The binder covers a mostly helical surface of a bacterial TfoX N-terminal domain-containing protein, where alanines and aromatic side chains lie among acidic and basic residues. It is a 114-residue nanobody, numbered sequentially along its chain rather than by an antibody scheme. Every structure, gain, loss and tie described here is computed, not measured.

Target sequence: MGHQDFAAIVLDRLLPLGEVGARAMFGCRGLYCDGTFFGIVQGERLYLKTDPATRPAYERRGMGPFRPNARQTIASFYEVPADVLTRDDELLAWAHAAVAAQRRLKAAGHRRARQSRPGEVDAER

Starting nanobody: QVQLVESGGGLVQAEGSLRLSCLVSGDISDSYILGWYRQAPGKQREFVARILSSGSTKYADSVRGRFTISKDNSKKTLYLQMGSLQPEDTAVYYCRLVSFSTYWGQGTQVTVSS

Each candidate is made from the best design so far, called the incumbent, and compared with it. All mutations are in the nanobody.

## Candidate 1

Problem: Determine whether I33->L/F100->P retains, exceeds or falls short of the starting design's predicted binding.

Solution: It falls far short. At the start, I33 in CDR1 rests on target L92 and A93, while F100 in CDR3 lies against target T54, A57, Y58, W94 and A97. The variant cannot be placed reliably. Disturbing both nonpolar contacts may be responsible, but neither mutation is isolated.

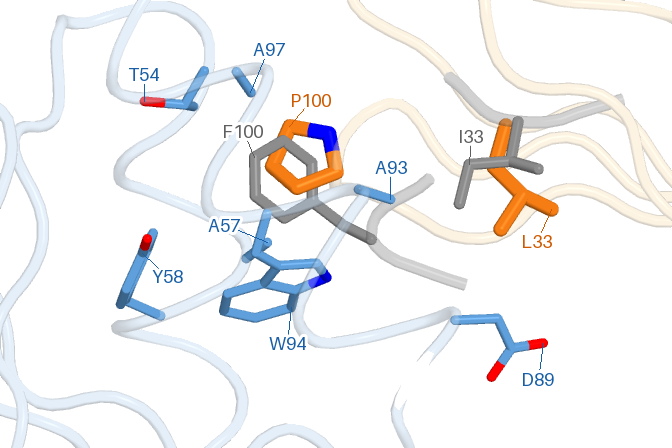
I33->L/F100->P near target T54, Y58, A93 and W94, with old side chains gray, new ones orange and target residues blue. These views use one predicted model apiece and draw its polar contacts as dashes; the discussion ignores those that don't recur across predictions.

## Candidate 2

Problem: Gain, loss or no change from D30->M/L52->K?

Solution: A large predicted loss, with no dependable binding geometry. Methionine cannot keep the salt bridge between CDR1's D30 and target R104. In CDR2, lysine brings a charge where L52 grazes the nonpolar target residues P16 and L92. Either could be costly.

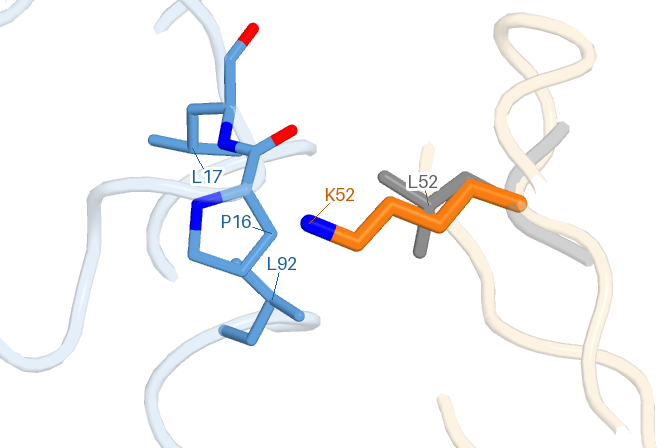
L52->K, overlaid on the incumbent's pose, near target P16, L17 and L92.

## Candidate 3

Problem: Should S54->L/S56->Q be considered a downgrade from the incumbent?

Solution: No, it is predicted to be a lateral move, and the starting design stays. In CDR2, L54 turns a glancing contact with target H96 into packing, while Q56 only brushes target P16 and L17. Binder V98 loses its contact with target A93, perhaps offsetting any benefit.

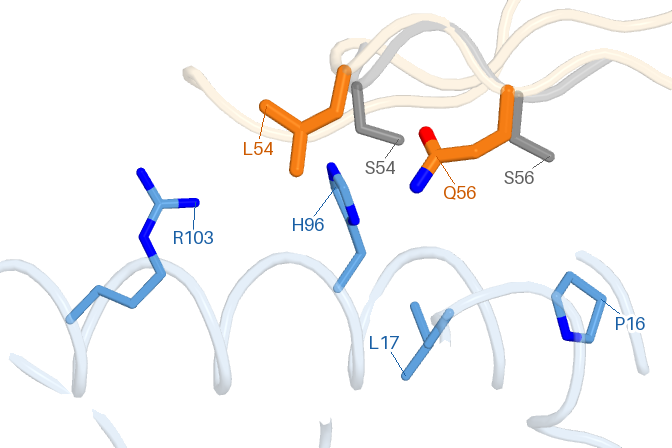
S54->L/S56->Q near target P16, L17, H96 and R103.

## Candidate 4

Problem: Is R50->E/F100->R a good idea or a bad idea for binding?

Solution: A bad idea; predicted binding drops sharply, and no clear pose emerges. The charge reverses at R50 in CDR2, which lightly touches target P16. Arginine also replaces the F100 ring on a largely nonpolar patch, probably a poor setting for a charge.

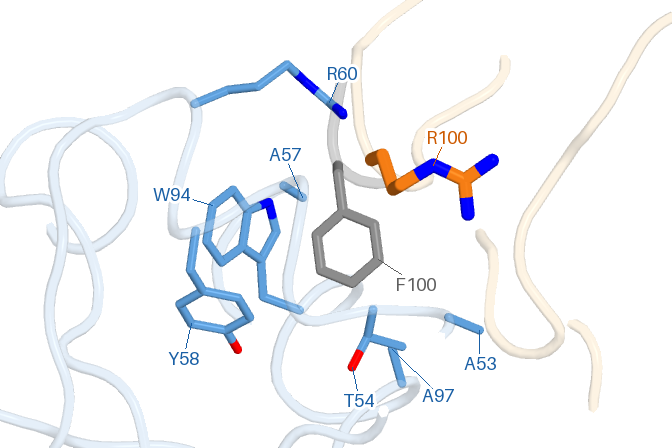
F100->R, overlaid on the incumbent's pose, near target T54, A57, Y58 and W94.

## Candidate 5

Problem: Determine whether R96->D/S99->I retains, exceeds or falls short of the incumbent's binding.

Solution: It is predicted to fall short, and its placement is uncertain. CDR3's R96 forms a salt bridge with target D89, which aspartate would probably repel. Binder S99 makes a backbone hydrogen bond to target W94, so the effect of changing its side chain is harder to infer.

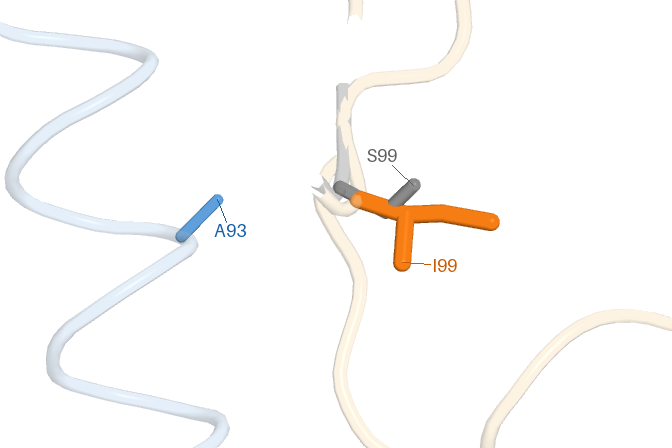
S99->I near target A93.

## Candidate 6

Problem: Gain, loss or no change from S99->A/F100->Y?

Solution: A large predicted loss. One hydroxyl disappears and another appears in the CDR3 segment that meets target W94. This segment seems sensitive to small changes, but without a trustworthy pose the cause remains open.

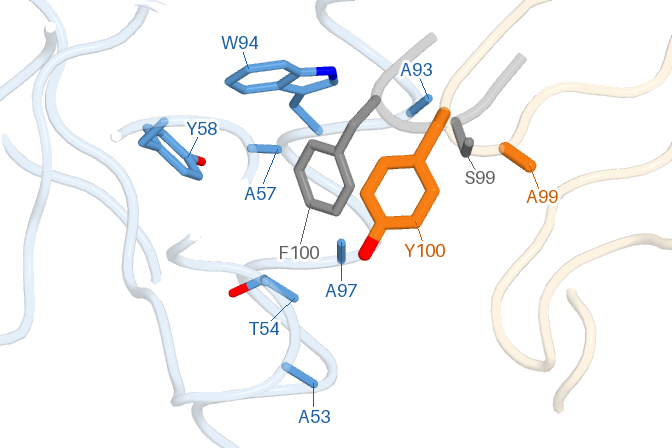
S99->A/F100->Y near target T54, Y58, A93 and W94.

## Candidate 7

Problem: We would like to know whether S31->K/S99->D is a downgrade.

Solution: Yes, a severe predicted downgrade, with no settled pose. The small S31 of CDR1 fits against target H96 and A97, where lysine may be too long. Aspartate meanwhile adds a charge beside the backbone bond to target W94. Their effects cannot be separated.

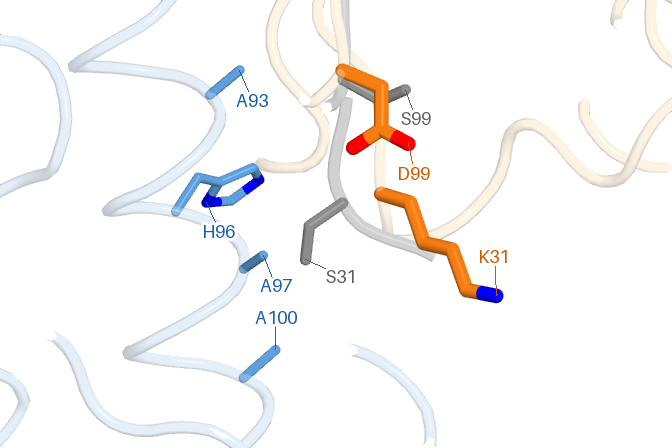
S31->K/S99->D, overlaid on the incumbent's pose, near target A93, H96, A97 and A100.

## Candidate 8

Problem: D30->Q/I33->W: good idea or bad idea?

Solution: Bad idea; modelled binding falls steeply, and the variant finds no convincing position. Glutamine removes the charge that pairs with target R104, and tryptophan may be too bulky for isoleucine's place against target L92 and A93.

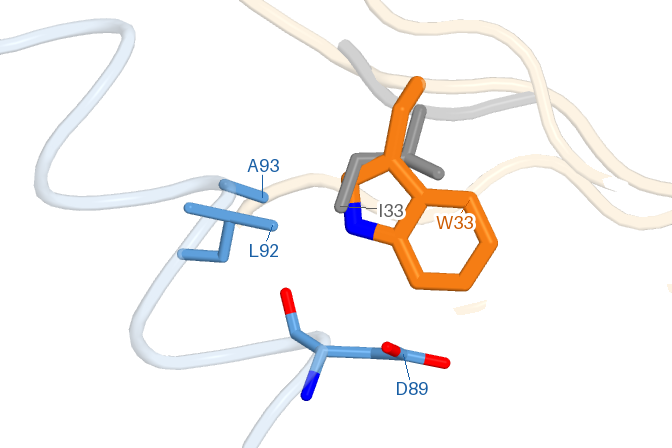
I33->W, overlaid on the incumbent's pose, near target D89, L92 and A93.

## Candidate 9

Problem: Does T102->I retain, exceed or fall short of the incumbent's predicted binding?

Solution: It falls short. T102 in CDR3 only skims target E90, yet the variant's pose is unreliable. A hydroxyl may suit that acidic neighbor better than a hydrocarbon does, though so faint a contact explains little.

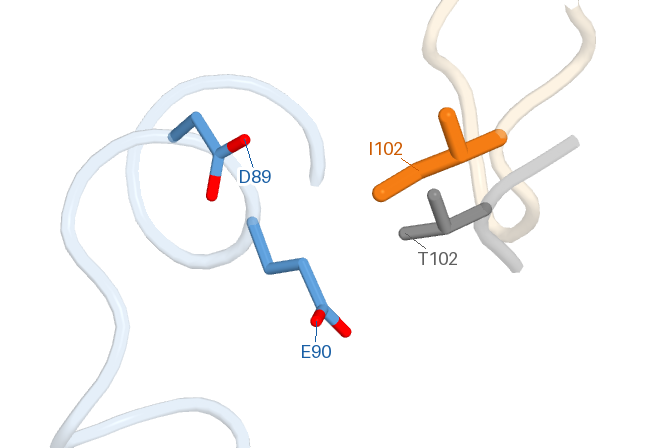
T102->I near target D89 and E90.

## Candidate 10

Problem: Gain, loss or no change from L52->I?

Solution: A predicted gain, and this becomes the incumbent. Where leucine hardly reaches target P16 and L92, isoleucine packs against P16. Branching closer to the backbone plausibly fits the proline ring better while keeping the contact nonpolar. Binder V98 also trades its contact with target A93 for one with D89.

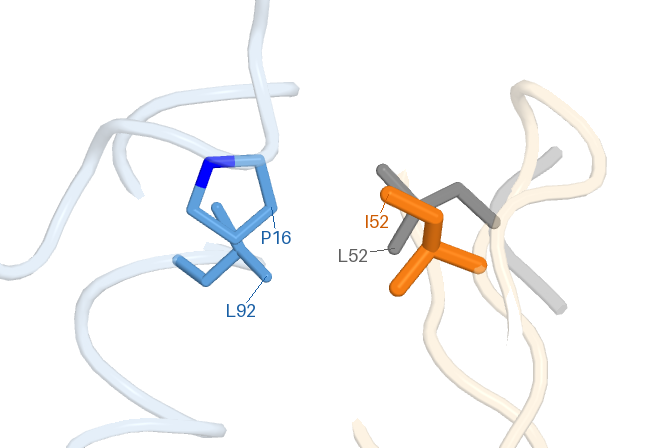
L52->I near target P16 and L92.

## Candidate 11

Problem: Should I33->L/S101->D be considered a downgrade?

Solution: No, it is a predicted upgrade, and both mutations carry forward. S101 in CDR3 has no lasting partner, whereas D101 forms a salt bridge with target R61. Binder L33 keeps isoleucine's contact with target D89 but gives up L92 and A93. Neighboring binder Y32 now covers those two and target H96.

Elsewhere, binder S31 leaves target A97, and binder I52 leaves target P16. The new charge pair and aromatic packing may outweigh these losses, but neither mutation earns sole credit.

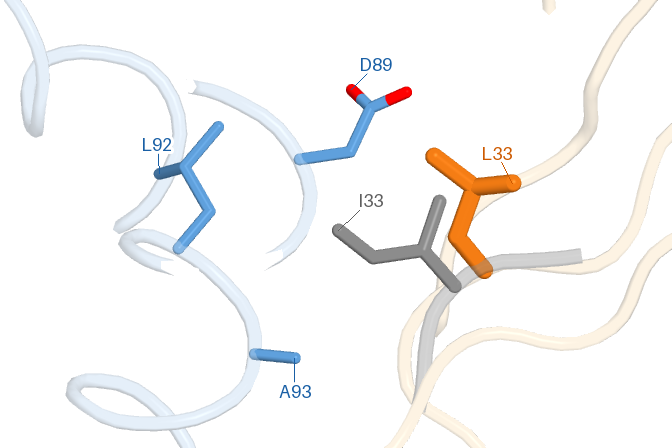
I33->L near target D89, L92 and A93.

## Candidate 12

Problem: Is S31->I/F100->P a good idea or a bad idea for binding?

Solution: A good idea; predicted affinity rises, and this is the new incumbent. Binder position 31 has no steady contact before or after. P100 keeps phenylalanine's packing on target T54, A57 and W94 and the backbone bond to W94, but releases Y58 and A97.

The pose shifts. Binder S29 gains a backbone hydrogen bond to target R104, and binder D30 bonds to target H96 and the backbone of A97. Binder S53, R96 and V98 lose their links to target H96, D89 and E90, respectively. Better seating of CDR1 may explain the gain. L33 and P100 fare badly together in candidate 1, so their value apparently depends on the surrounding sequence.

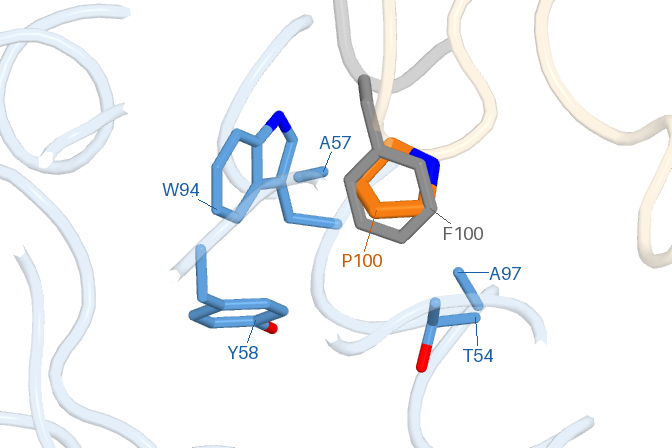
F100->P near target T54, A57, Y58, W94 and A97.

## Candidate 13

Problem: Determine whether L33->A/P100->R retains, exceeds or falls short of the incumbent's binding.

Solution: It is predicted to fall far short, with no credible pose. Alanine probably cannot fill leucine's space against target D89 and A93, and arginine again brings charge to the patch around target W94.

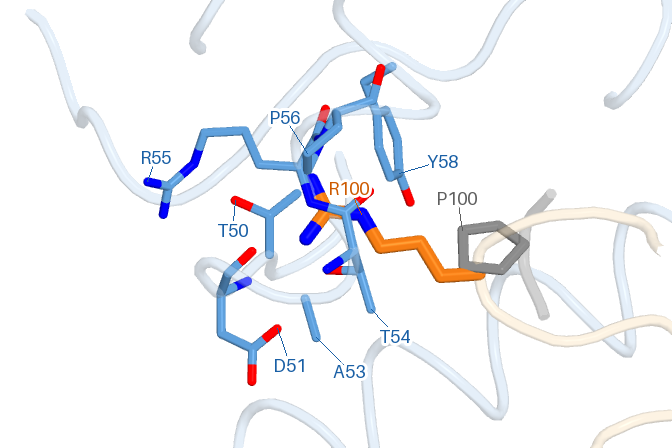
P100->R, overlaid on the incumbent's pose, near target A53, T54, R55 and Y58.

## Candidate 14

Problem: Gain, loss or no change from Y32->S/P100->Y?

Solution: A large predicted loss. S32 hydrogen-bonds to target H96 and the A93 backbone but loses tyrosine's reach to L17 and L92. Y100 adds packing on target Y58 and A97 but lacks the backbone bond to W94. The pose shifts, and binder S29 and D30 lose their bonds to target R104 and A97, respectively. The new contacts apparently cannot repay those lost.

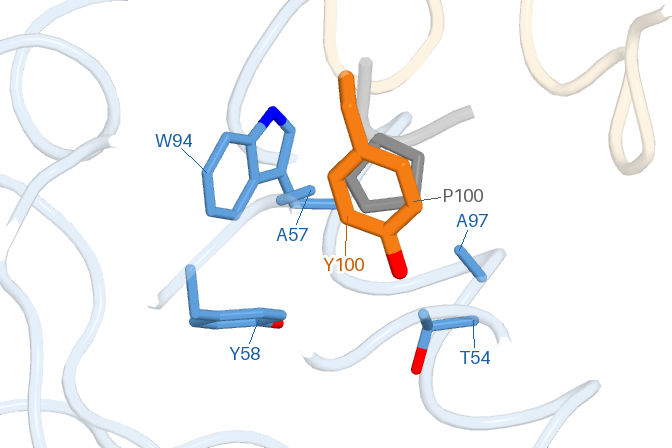
P100->Y near target T54, A57, Y58, W94 and A97.

## Candidate 15

Problem: We would like to know whether L33->H is a downgrade.

Solution: Yes, a major predicted downgrade, and the binding geometry becomes uncertain. Leucine lies against target D89 and A93, where a flat, polar ring seems a poor substitute for an aliphatic side chain.

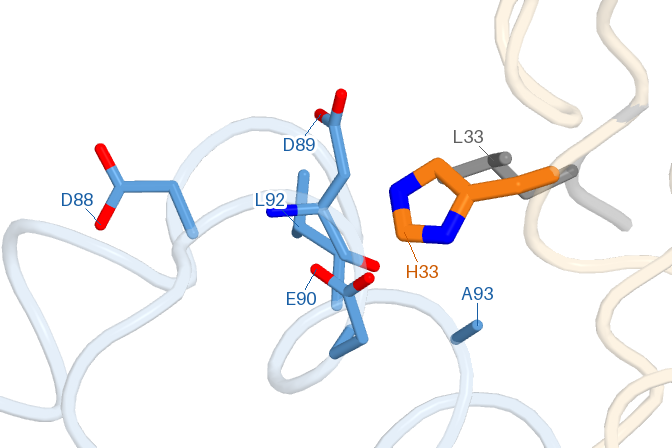
L33->H, overlaid on the incumbent's pose, near target D89, E90, L92 and A93.

## Candidate 16

Problem: R50->W: good idea or bad idea?

Solution: Bad idea; expected binding drops greatly, leaving no well-defined pose. In this incumbent, R50 both packs against target D89 and forms a salt bridge with it. Tryptophan cannot supply the charge, and its bulk may also interfere.

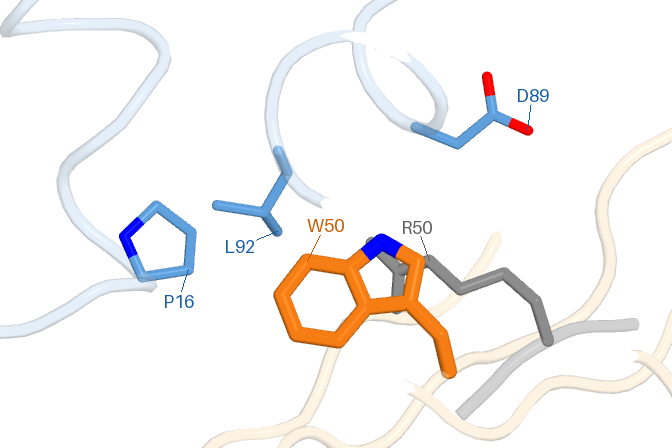
R50->W near target P16, D89 and L92.

## Candidate 17

Problem: Does S29->K/P100->I retain, exceed or fall short of the incumbent's predicted binding?

Solution: It falls short. K29 loses the backbone bond to target R104, and I100 reaches target Y58 but loses the backbone bond to W94. Binder D30 also leaves target A97 and A100. New contacts from binder L33, Y37 and I52 to target L92, D89 and P16, respectively, seem insufficient to compensate.

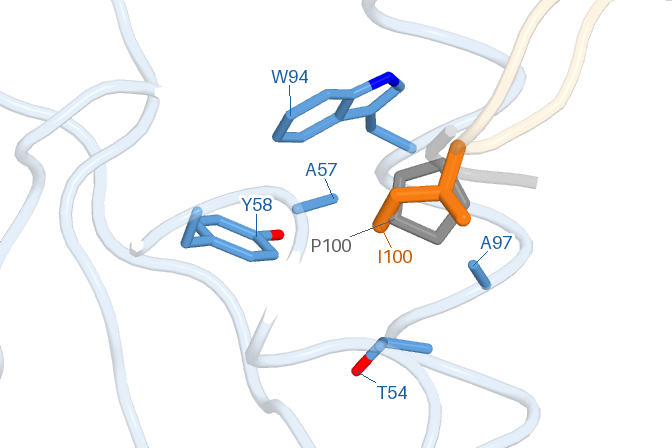
P100->I near target T54, A57, Y58, W94 and A97.

## Candidate 18

Problem: Gain, loss or no change from D30->N?

Solution: A large predicted loss. Asparagine keeps a hydrogen bond to target H96 but loses aspartate's packing on H96, A97 and A100 and its bond to the A97 backbone. Binder S29 also lets go of target R104. Since the two side chains are similar in size, the carboxylate probably holds this part of CDR1 in place.

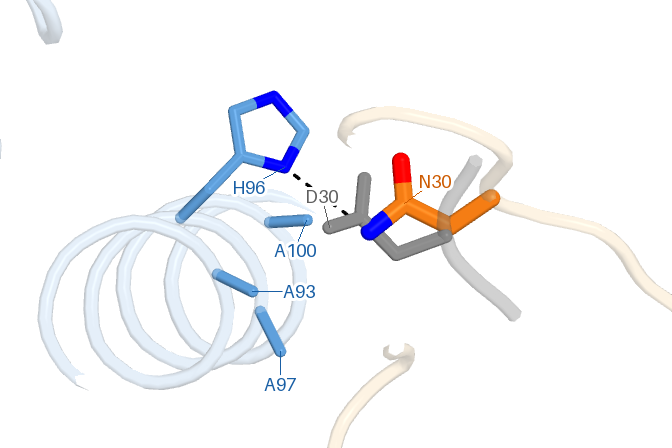
D30->N near target A93, H96, A97 and A100.

## Candidate 19

Problem: Should R50->K be considered a downgrade?

Solution: Yes, a large one by prediction. Lysine keeps both the packing and the salt bridge with target D89. However, binder K58 loses its own bridge to D89, and binder Y32 and L33 lose target L17 and A93, respectively. Arginine's longer reach and broad charged group may support an arrangement that charge alone cannot.

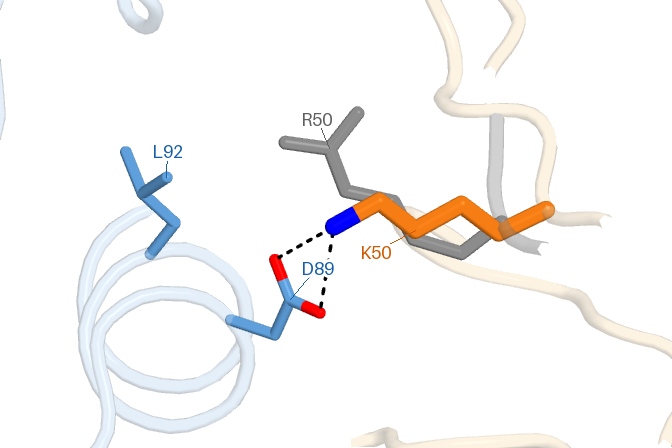
R50->K near target D89 and L92.

## What the predictions favor

The best design is candidate 12, which carries S31->I/I33->L/L52->I/F100->P/S101->D. Its interface is modelled with confidence, and its predicted binding is far better than the starting design's.

Final nanobody: QVQLVESGGGLVQAEGSLRLSCLVSGDISDIYLLGWYRQAPGKQREFVARIISSGSTKYADSVRGRFTISKDNSKKTLYLQMGSLQPEDTAVYYCRLVSPDTYWGQGTQVTVSS

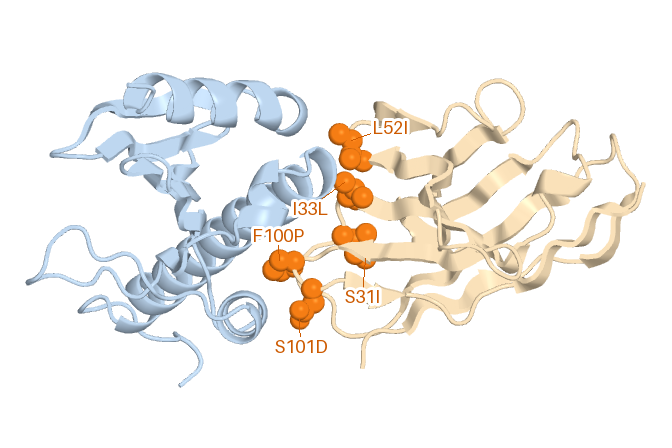
The final complex, with the target pale blue, the binder pale orange and side chains that differ from the start as orange spheres.

The predictions favor a binder whose CDR1 sits along the target helix running from D89 to R104. That means aspartate at binder position 30 against target H96, A97 and A100, a backbone bond from position 29 to target R104, and a medium aliphatic side chain at 33. Tyrosine at 32 probably helps by spanning target L17, L92, A93 and H96. Isoleucine is favored over leucine at binder position 52, although its contact with target P16 does not persist.

Complementary charges surround this packing: binder R50 and K58 meet target D89, binder R96 meets target E90, and binder D101 ends up paired with target R60. At binder position 100, the favored designs place phenylalanine or, in a suitable context, proline against target T54, A57 and W94, with a CDR3 backbone bond to W94.

The clearest binder changes to avoid are those predicted to hurt alone: D30->N, L33->H, R50->K, R50->W and, less severely, T102->I. Arginine, tyrosine and isoleucine at position 100 also look unfavorable, although each appears only alongside another mutation. On this surface, even a conservative substitution can be costly when neighboring residues lose their contacts.